# Fitting a nanobody to the proteic killer suppression protein

How does a binder grip a surface where charges and hydrocarbon lie side by side? This site on the bacterial proteic killer suppression protein spans helices and loops, mixing arginines and acidic residues with alanines, leucines and a phenylalanine. Covering a charged group costs it some of its water, while covering a nonpolar one pays best when the shapes match.

The target's sequence is: MIKSFRDRRTAAIARGTPSRKLPRDIQRTALKKLRQLEAATNLDDLRIPPGNRLEALRGNREGQHSIRINSQWRICFRFHDGDAHDVEIVDYH

The starting nanobody is: QLQLVESGGGLVQAGGSMRLSCAASRNIDDFELGWHRQAPGKQRELVAKIGLFSAKYADSVKGRFTISRDNTKNTVYLQMNSLKVEDTAVYYCAASDLYTKEDYWGQGTQVTVSS

The predicted pose of the binder on its target:
Amino acid sequence: MIKSFRDRRTAAIARGTPSRKLPRDIQRTALKKLRQLEAATNLDDLRIPPGNRLEALRGNREGQHSIRINSQWRICFRFHDGDAHDVEIVDYH
Amino acid sequence: QLQLVESGGGLVQAGGSMRLSCAASRNIDDFELGWHRQAPGKQRELVAKIGLFSAKYADSVKGRFTISRDNTKNTVYLQMNSLKVEDTAVYYCAASDLYTKEDYWGQGTQVTVSS
């Protein structure tokens, strides 16, 4: 279950509210990926579908993971105790 | 600040049904909402919680209780069916801010299930 968002824009997308700050073409896919994240009970659930490209992050995001929305955009989060925390849609250009 | 006010509790016979309501003082769109209960001499326990997409239930209430939210009315509900004497407790509404992680609690409403 998602327990927190890092920003209000990501929370708005999760509610199905369009954001002017995100490309319209990624918002439907972002919502789909957020629903997959909500449904996950462990981190390995997110390896399916393989297009998620589940990745442990490093550096200033150490302790976080990401799943891909597309080649540019990802959802970053911390995952522990069956819950996702600090969920954020991030531009990885 | 968020204020939560429970209503709908009371006395009910075993096998009966009851619906609890929790009115929030402002918009609840960015909150996880939940119901907890505390029987006399016991620790407070989670009954149900509802996020933006889904709900989770304690095993003891699965199939009998349903949590729901109406964001347009700033209200969360607990529909309790097939009530048992062991469901007797004070029921508390809870909200957790999905940004700040701050928690808010109602004052509680008594539910008493008689045999």
């Amino acid at each position: 279950m998602i327990k927190s968002f890092r920003d209000r824009r990501t929370a708005a997308i999760a509610r199905g509210t369009p954001s002017r700050k995100l490309p319209r073409d990624i918002q439907r896919t972002a919502l789909k990926k957020l629903r997959q994240l909500e449904a996950a009970t462990n981190l390995d659930d997110l390896r399916i579908p393989p297009g998620n490209r589940l990745e442990a992050l490093r550096g200033n995001r150490e302790g976080q993971h990401s799943i891909r929305i597309n080649s540019q955009w990802r959802i970053c989060f911390r995952f522990h105790d069956g819950d996702a925390h600090d969920v954020e849609i991030v531009d990885y250009h | 600040q968020l204020q939560l006010v429970e209503s709908g509790g009371g006395l009910v016979q075993a096998g009966g049904s009851m619906r609890l309501s929790c009115a929030a003082s402002r918009n609840i769109d960015d909150f996880e909402l939940g119901w907890h209960r505390q029987a006399p001499g016991k620790q407070r326990e989670l009954v149900a919680k509802i996020g933006l997409f889904s709900a989770k239930y304690a095993d003891s209430v699965k199939g009998r209780f349903t949590i729901s939210r109406d964001n347009t009315k700033n209200t969360v509900y607990l529909q309790m069916n097939s009530l048992k004497v062991e469901d007797t407790a004070v029921y508390y509404c809870a909200a957790s801010d999905l940004y700040t992680k701050e928690d808010y609690w109602g004052q509680g409403t008594q539910v008493t299930v008689s045999s």

Residues are numbered sequentially along each chain, without an antibody numbering scheme. All structures and outcomes here are computed, and none is measured. Each round edits the current lead, meaning the best design so far, and is judged against it.

## 1. G51R

What happens when G51R puts an arginine in place of a CDR2 glycine? The edit is predicted to be deleterious. The glycine only grazes the target's M1, and with arginine the complex has no reliable modelled arrangement. The loop may lack room for a side chain here, or may need glycine's backbone freedom.

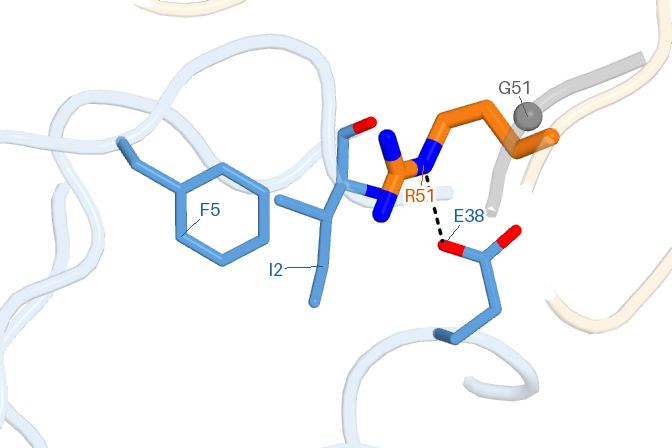
G51R, with the old residue in gray, the new one in orange, and target residues I2, F5 and E38 in blue. Here and below, any dashes link polar atoms that lie close in one sampled model; a bond that most other predictions lack is treated as absent in the text.

## 2. K56W

How does a broad aromatic ring fare further along CDR2, in K56W? It is predicted to be deleterious. The lysine lies against the target's M1, whereas the tryptophan variant cannot be placed with confidence. Perhaps a slender, flexible chain fits beside that methionine more easily than a rigid ring.

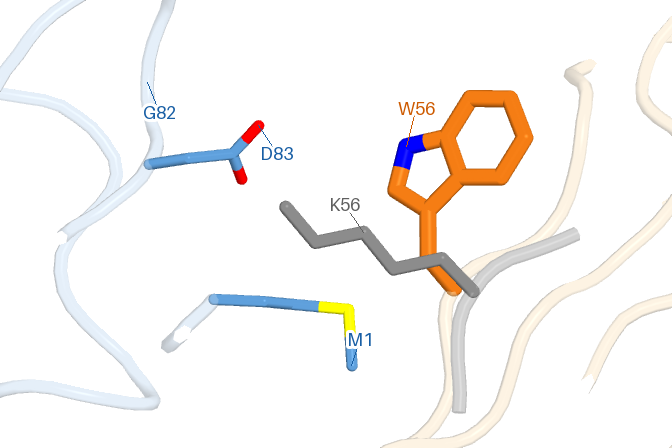
K56W, shown with target residues M1, G82 and D83.

## 3. G51A

What about adding just a methyl group, with G51A? This too is predicted to be deleterious. Glycine's faint contact with the target's M1 again gives way to an uncertain complex. Since both a small and a large replacement do worse, the likely requirement is glycine itself, for its compactness or its flexibility.

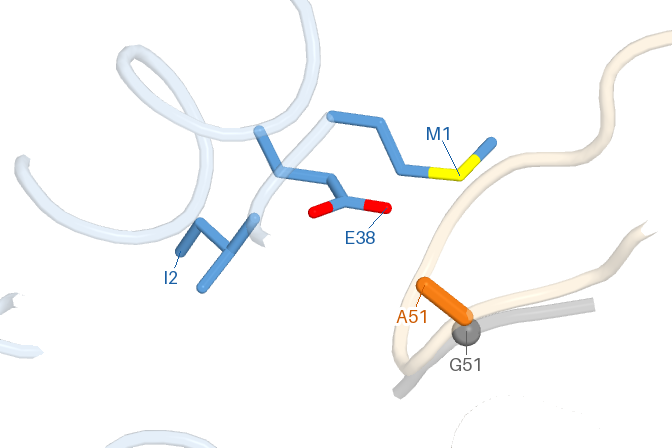
G51A, shown with target residues M1, I2 and E38.

## 4. E32T

Does it matter if E32T removes a negative charge from CDR1? The change is predicted to be neutral, and it is not kept. The glutamate rests against the target's K3 and forms a salt bridge with it, while threonine only brushes M1, I2 and K3. The bridge may earn little more than it costs to pull water off both charges.

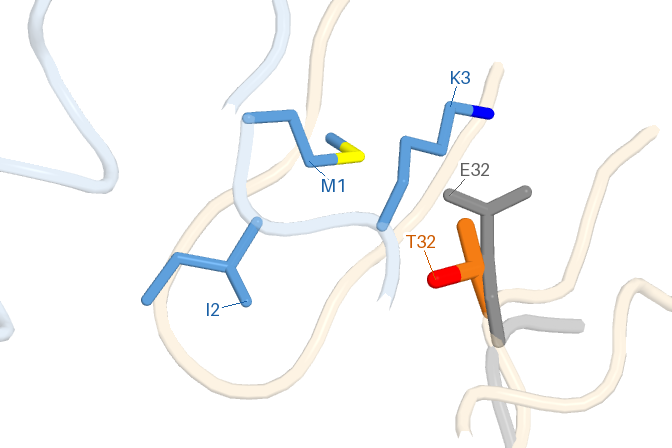
E32T, shown with target residues M1, I2 and K3.

## 5. A55Y

What follows when A55Y enlarges a small CDR2 residue? The edit is predicted to be neutral, so alanine stays. Alanine scarcely reaches the target's M1, and tyrosine makes no lasting contact with the target. The extra bulk probably lies outside the interface.

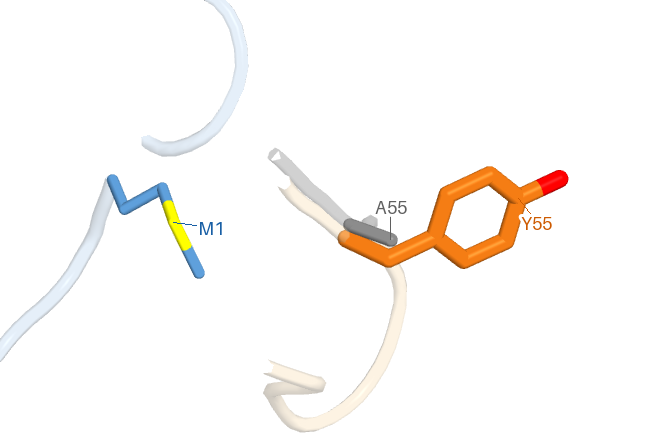
A55Y, shown with the target's M1.

## 6. L98N

How does CDR3 respond to L98N, which trades hydrocarbon for an amide of similar size? The swap is predicted to be deleterious, and the starting design remains the current lead. Leucine lies along the target's K3, S4 and F5, with a hydrogen bond between its backbone and that of F5. The asparagine variant yields no trustworthy arrangement. It could in principle make the same backbone bond, which suggests that leucine's side chain helps hold this segment in place.

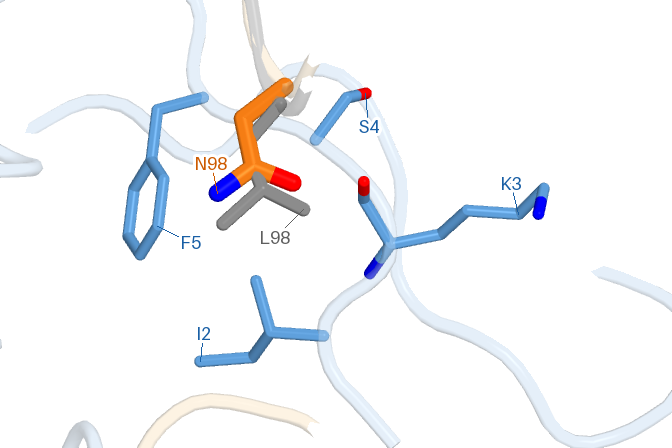
L98N, shown with target residues I2, K3, S4 and F5.

## 7. D30I

What if D30I replaces a CDR1 acid with a branched hydrocarbon? This is predicted to be strongly beneficial, and the variant becomes the current lead. Aspartate forms a salt bridge with the target's R15, while isoleucine packs against both A11 and R15.

The binder's neighboring D29 now takes over the bridge to R15, and its L52 and F53 gain backbone hydrogen bonds to the target's E38. Arginine has a hydrocarbon stem as well as a charged tip, so the gain plausibly comes from serving both, along with better seating of CDR2.

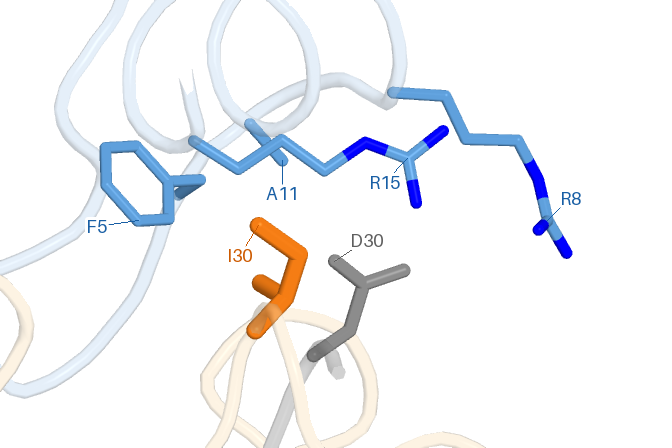
D30I, shown with target residues F5, R8, A11 and R15.

## 8. S54V

What comes of exchanging a CDR2 serine for a nonpolar residue, in S54V? The edit is predicted to be beneficial and joins D30I in the current lead. Serine hydrogen-bonds to the target's E38 through both side chain and backbone. Valine keeps the backbone bond and settles against E38 and A39. That packing seems worth more than a hydroxyl bond for which water can compete.

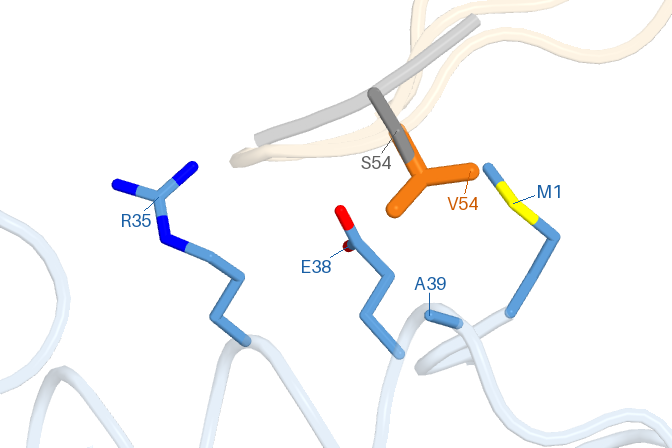
S54V, shown with target residues M1, R35, E38 and A39.

## 9. I30V

Does trimming one carbon with I30V change anything? It is predicted to be neutral, and isoleucine is retained. In the current lead, isoleucine touches the target's F5, A11 and R15, and valine reaches the same residues. Either branched hydrocarbon appears sufficient for this patch.

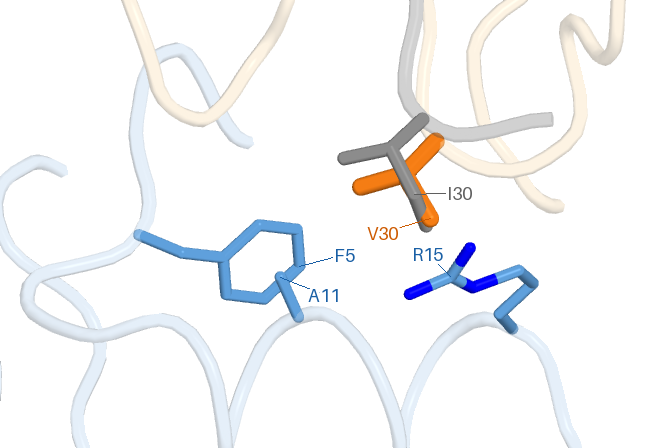
I30V, shown with target residues F5, A11 and R15.

## 10. G51N and F53Q

What happens when G51N and F53Q bring two amides into CDR2? The pair is predicted to be strongly deleterious. Beforehand, glycine skims the target's M1 and E38, while phenylalanine presses on L34, R35 and E38 and bonds to E38 through its backbone. Afterward, no dependable placement emerges. Losing either the glycine or the ring could be responsible, and this round cannot separate them.

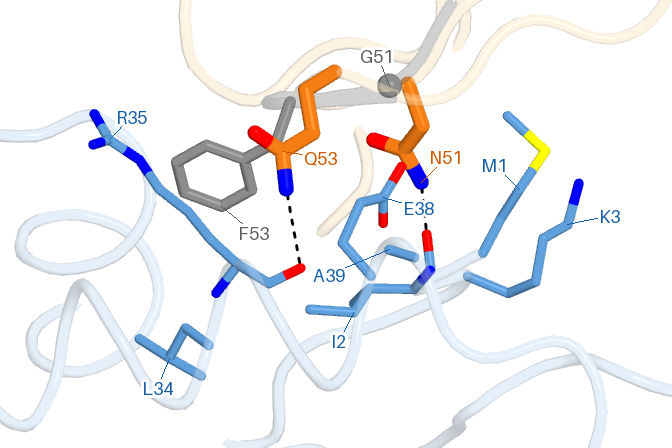
G51N and F53Q, shown with target residues including M1, L34, R35 and E38.

## 11. F53K

And if F53K alone replaces that ring with a long, positive chain? The result is predicted to be strongly deleterious. Lysine keeps the backbone bond to the target's E38, but the packing against L34 and E38 disappears. It lies against the target's R35, bringing like charges together, and the binder's E32 also loses contact with M1. Lost packing and repulsion probably both contribute.

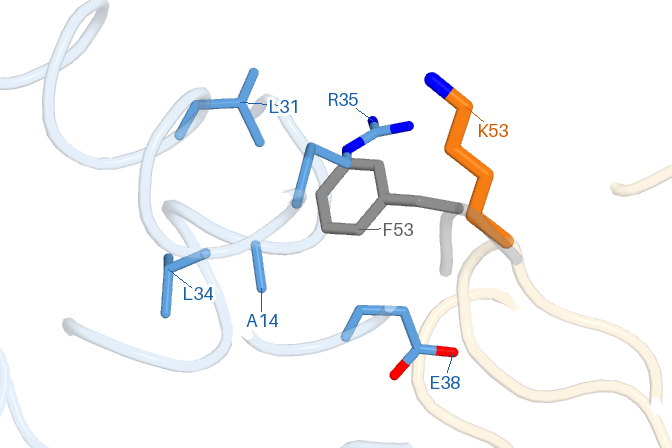
F53K, shown with target residues A14, L31, L34, R35 and E38.

## 12. L52F

How does a larger hydrophobic residue do next door, in L52F? It is predicted to be strongly deleterious. Leucine touches the target's F5, and phenylalanine reaches A14 and R15 as well, with the backbone bond to E38 intact. However, the binder's I30 loses its packing against R15. The ring may crowd a patch that CDR1 already occupies, so touching more residues need not mean fitting better.

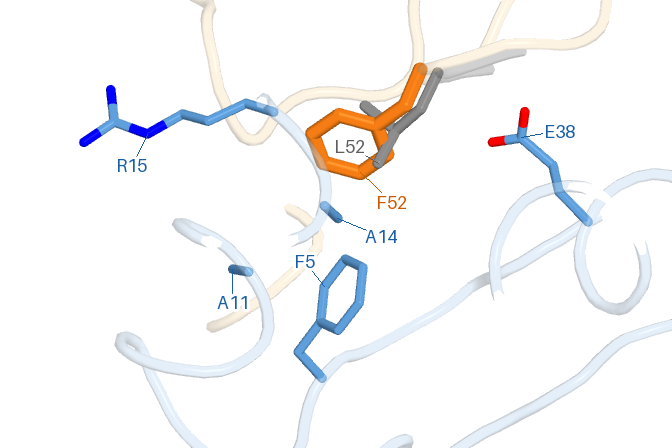
L52F, shown with target residues F5, A11, A14, R15 and E38.

## 13. I30P and Y99F

What should we expect from I30P in CDR1 together with Y99F in CDR3? The combination is predicted to be strongly deleterious. Proline holds none of isoleucine's contacts with the target's F5, A11 and R15. Phenylalanine keeps tyrosine's contacts with the target's D7 and R8 and adds A11, while the binder's F53 gains A14. The lost packing at position 30 is the likelier cause, though neither edit is tested alone.

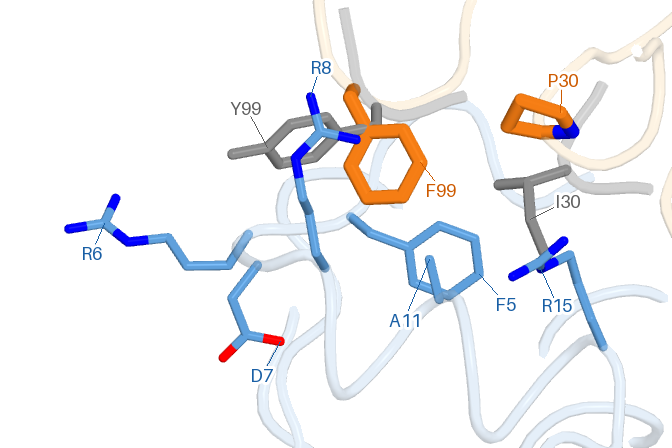
I30P and Y99F, shown with target residues including F5, D7, R8, A11 and R15.

## 14. N27Q and V54K

Suppose N27Q lengthens a CDR1 amide while V54K adds a charge to CDR2: what then? Together they are predicted to be deleterious. Neither amide at position 27 engages the target steadily. Lysine preserves valine's packing and backbone bond with the target's E38, but loses A39 and forms no salt bridge. The binder's E32 also slips off the target's M1. These changes point toward V54K without isolating it.

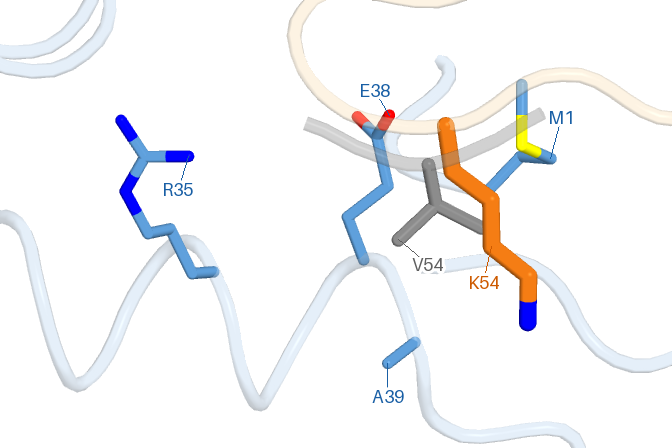
V54K, shown with target residues M1, R35, E38 and A39.

## 15. F53D

How does a negative charge fare at position 53, with F53D? The edit is predicted to be strongly deleterious. Aspartate lies against the target's R35, forms a salt bridge with it and retains the backbone bond to E38, but gives up the ring's packing against L34 and E38. With both charge signs doing poorly, broad nonpolar coverage appears to be what this helix rewards.

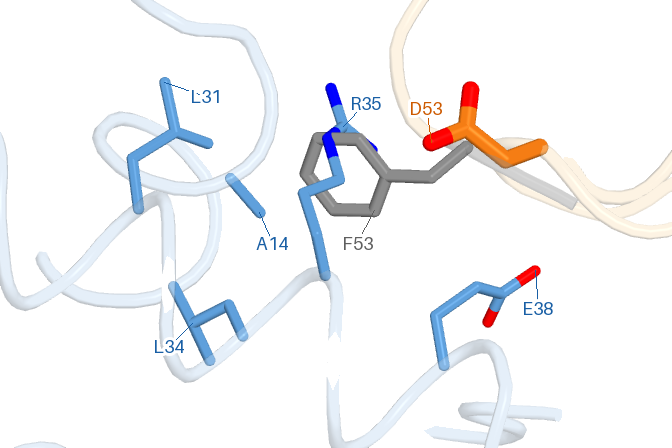
F53D, shown with target residues A14, L31, L34, R35 and E38.

## 16. K56R and Y99L

What results from pairing K56R in CDR2 with Y99L in CDR3? The pair is predicted to be beneficial, and both edits enter the current lead. Arginine keeps lysine's contact with the target's M1 and adds a hydrogen bond to the backbone of A39, a role that suits its guanidinium group. Where tyrosine touches the target's D7 and R8, leucine touches R8 and the nonpolar A11. Either change, or both, could account for the gain.

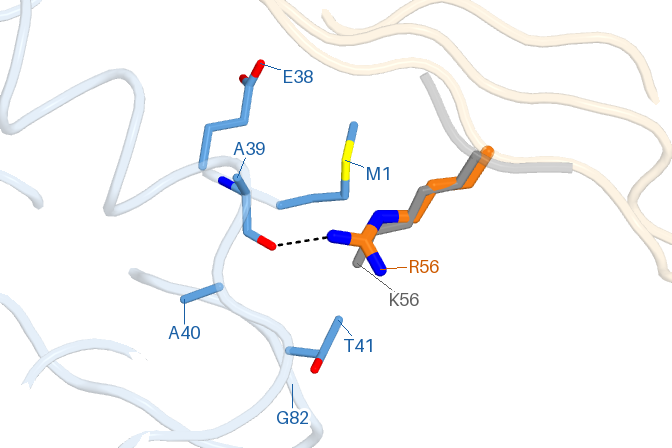
K56R, shown with target residues including M1, E38, A39 and A40.

## 17. L52T and F53D

What if L52T and F53D make adjacent CDR2 residues polar? This is predicted to be strongly deleterious. Threonine keeps leucine's contact with the target's A14 and adds a hydrogen bond to E38, but loses F5, as does the binder's I30. Aspartate bridges to the target's R35 while surrendering the packing against L31, L34 and E38. Both backbone bonds to E38 survive. The new polar contacts apparently cannot repay the lost packing, although the share due to L52T is unknown.

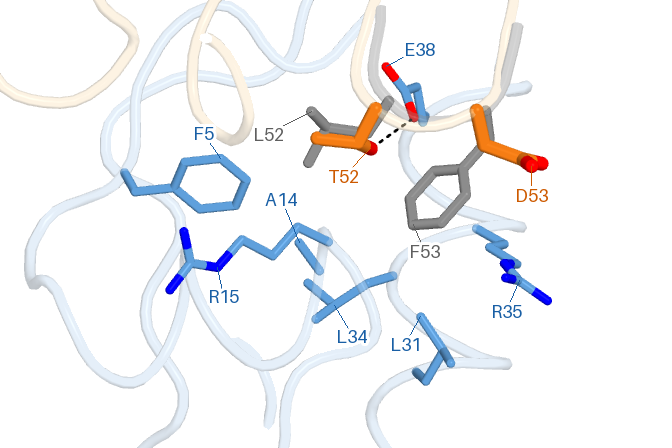
L52T and F53D, shown with target residues including F5, A14, L31, L34, R35 and E38.

## 18. L98I

Does moving a methyl branch matter, as in L98I? The edit is predicted to be deleterious, so leucine stays. Isoleucine retains the contacts with the target's K3 and F5, including the backbone bond, and adds S4. Elsewhere, the binder's I30 loses F5 and its K101 loses a salt bridge to the target's D86. The local contacts do not explain the result, but branching nearer the backbone may shift how the loops sit.

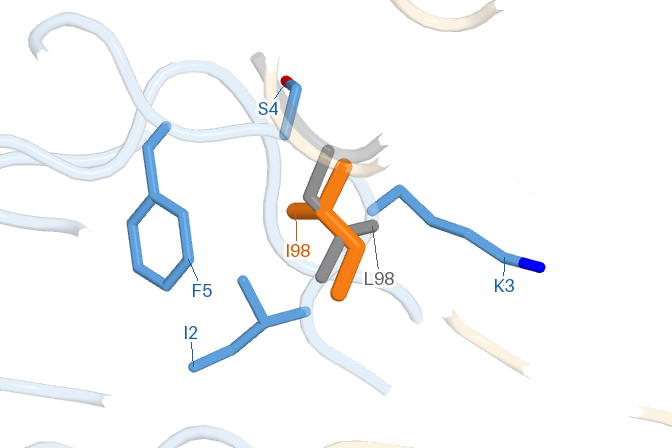
L98I, shown with target residues I2, K3, S4 and F5.

## What the target wants

The best design overall carries D30I, S54V, K56R and Y99L. Its interface is modelled with confidence, and together the edits are predicted to be strongly beneficial relative to the start.

Its sequence is: QLQLVESGGGLVQAGGSMRLSCAASRNIDIFELGWHRQAPGKQRELVAKIGLFVARYADSVKGRFTISRDNTKNTVYLQMNSLKVEDTAVYYCAASDLLTKEDYWGQGTQVTVSS

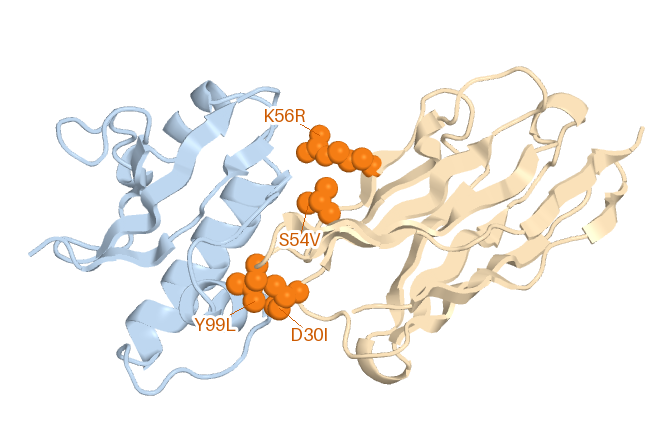
The whole final complex, with the target in pale blue, the binder in pale orange and the side chains that differ from the start as orange spheres.

The predictions favor well-fitted nonpolar side chains at the heart of the interface. These are isoleucine or valine at binder position 30 against the target's F5, A11 and R15, leucines at 52 and 98 beside F5, phenylalanine at 53 across L31, L34, R35 and E38, and valine at 54 beside A39. Backbone hydrogen bonds tie binder residues 52 to 54 to the target's E38, and residue 98 to its F5.

Around this core, the favored design pairs its D29, E32 and K101 with the target's R15, K3 and D86, respectively, though the E32 bridge appears dispensable. Arginine at 56 and leucine at 99 are supported only as a pair.

The predictions disfavor replacing the binder's G51, placing a large ring at 52 or 56, changing L98 to asparagine or isoleucine, and trading the ring at 53 for a charge, even one that makes a salt bridge.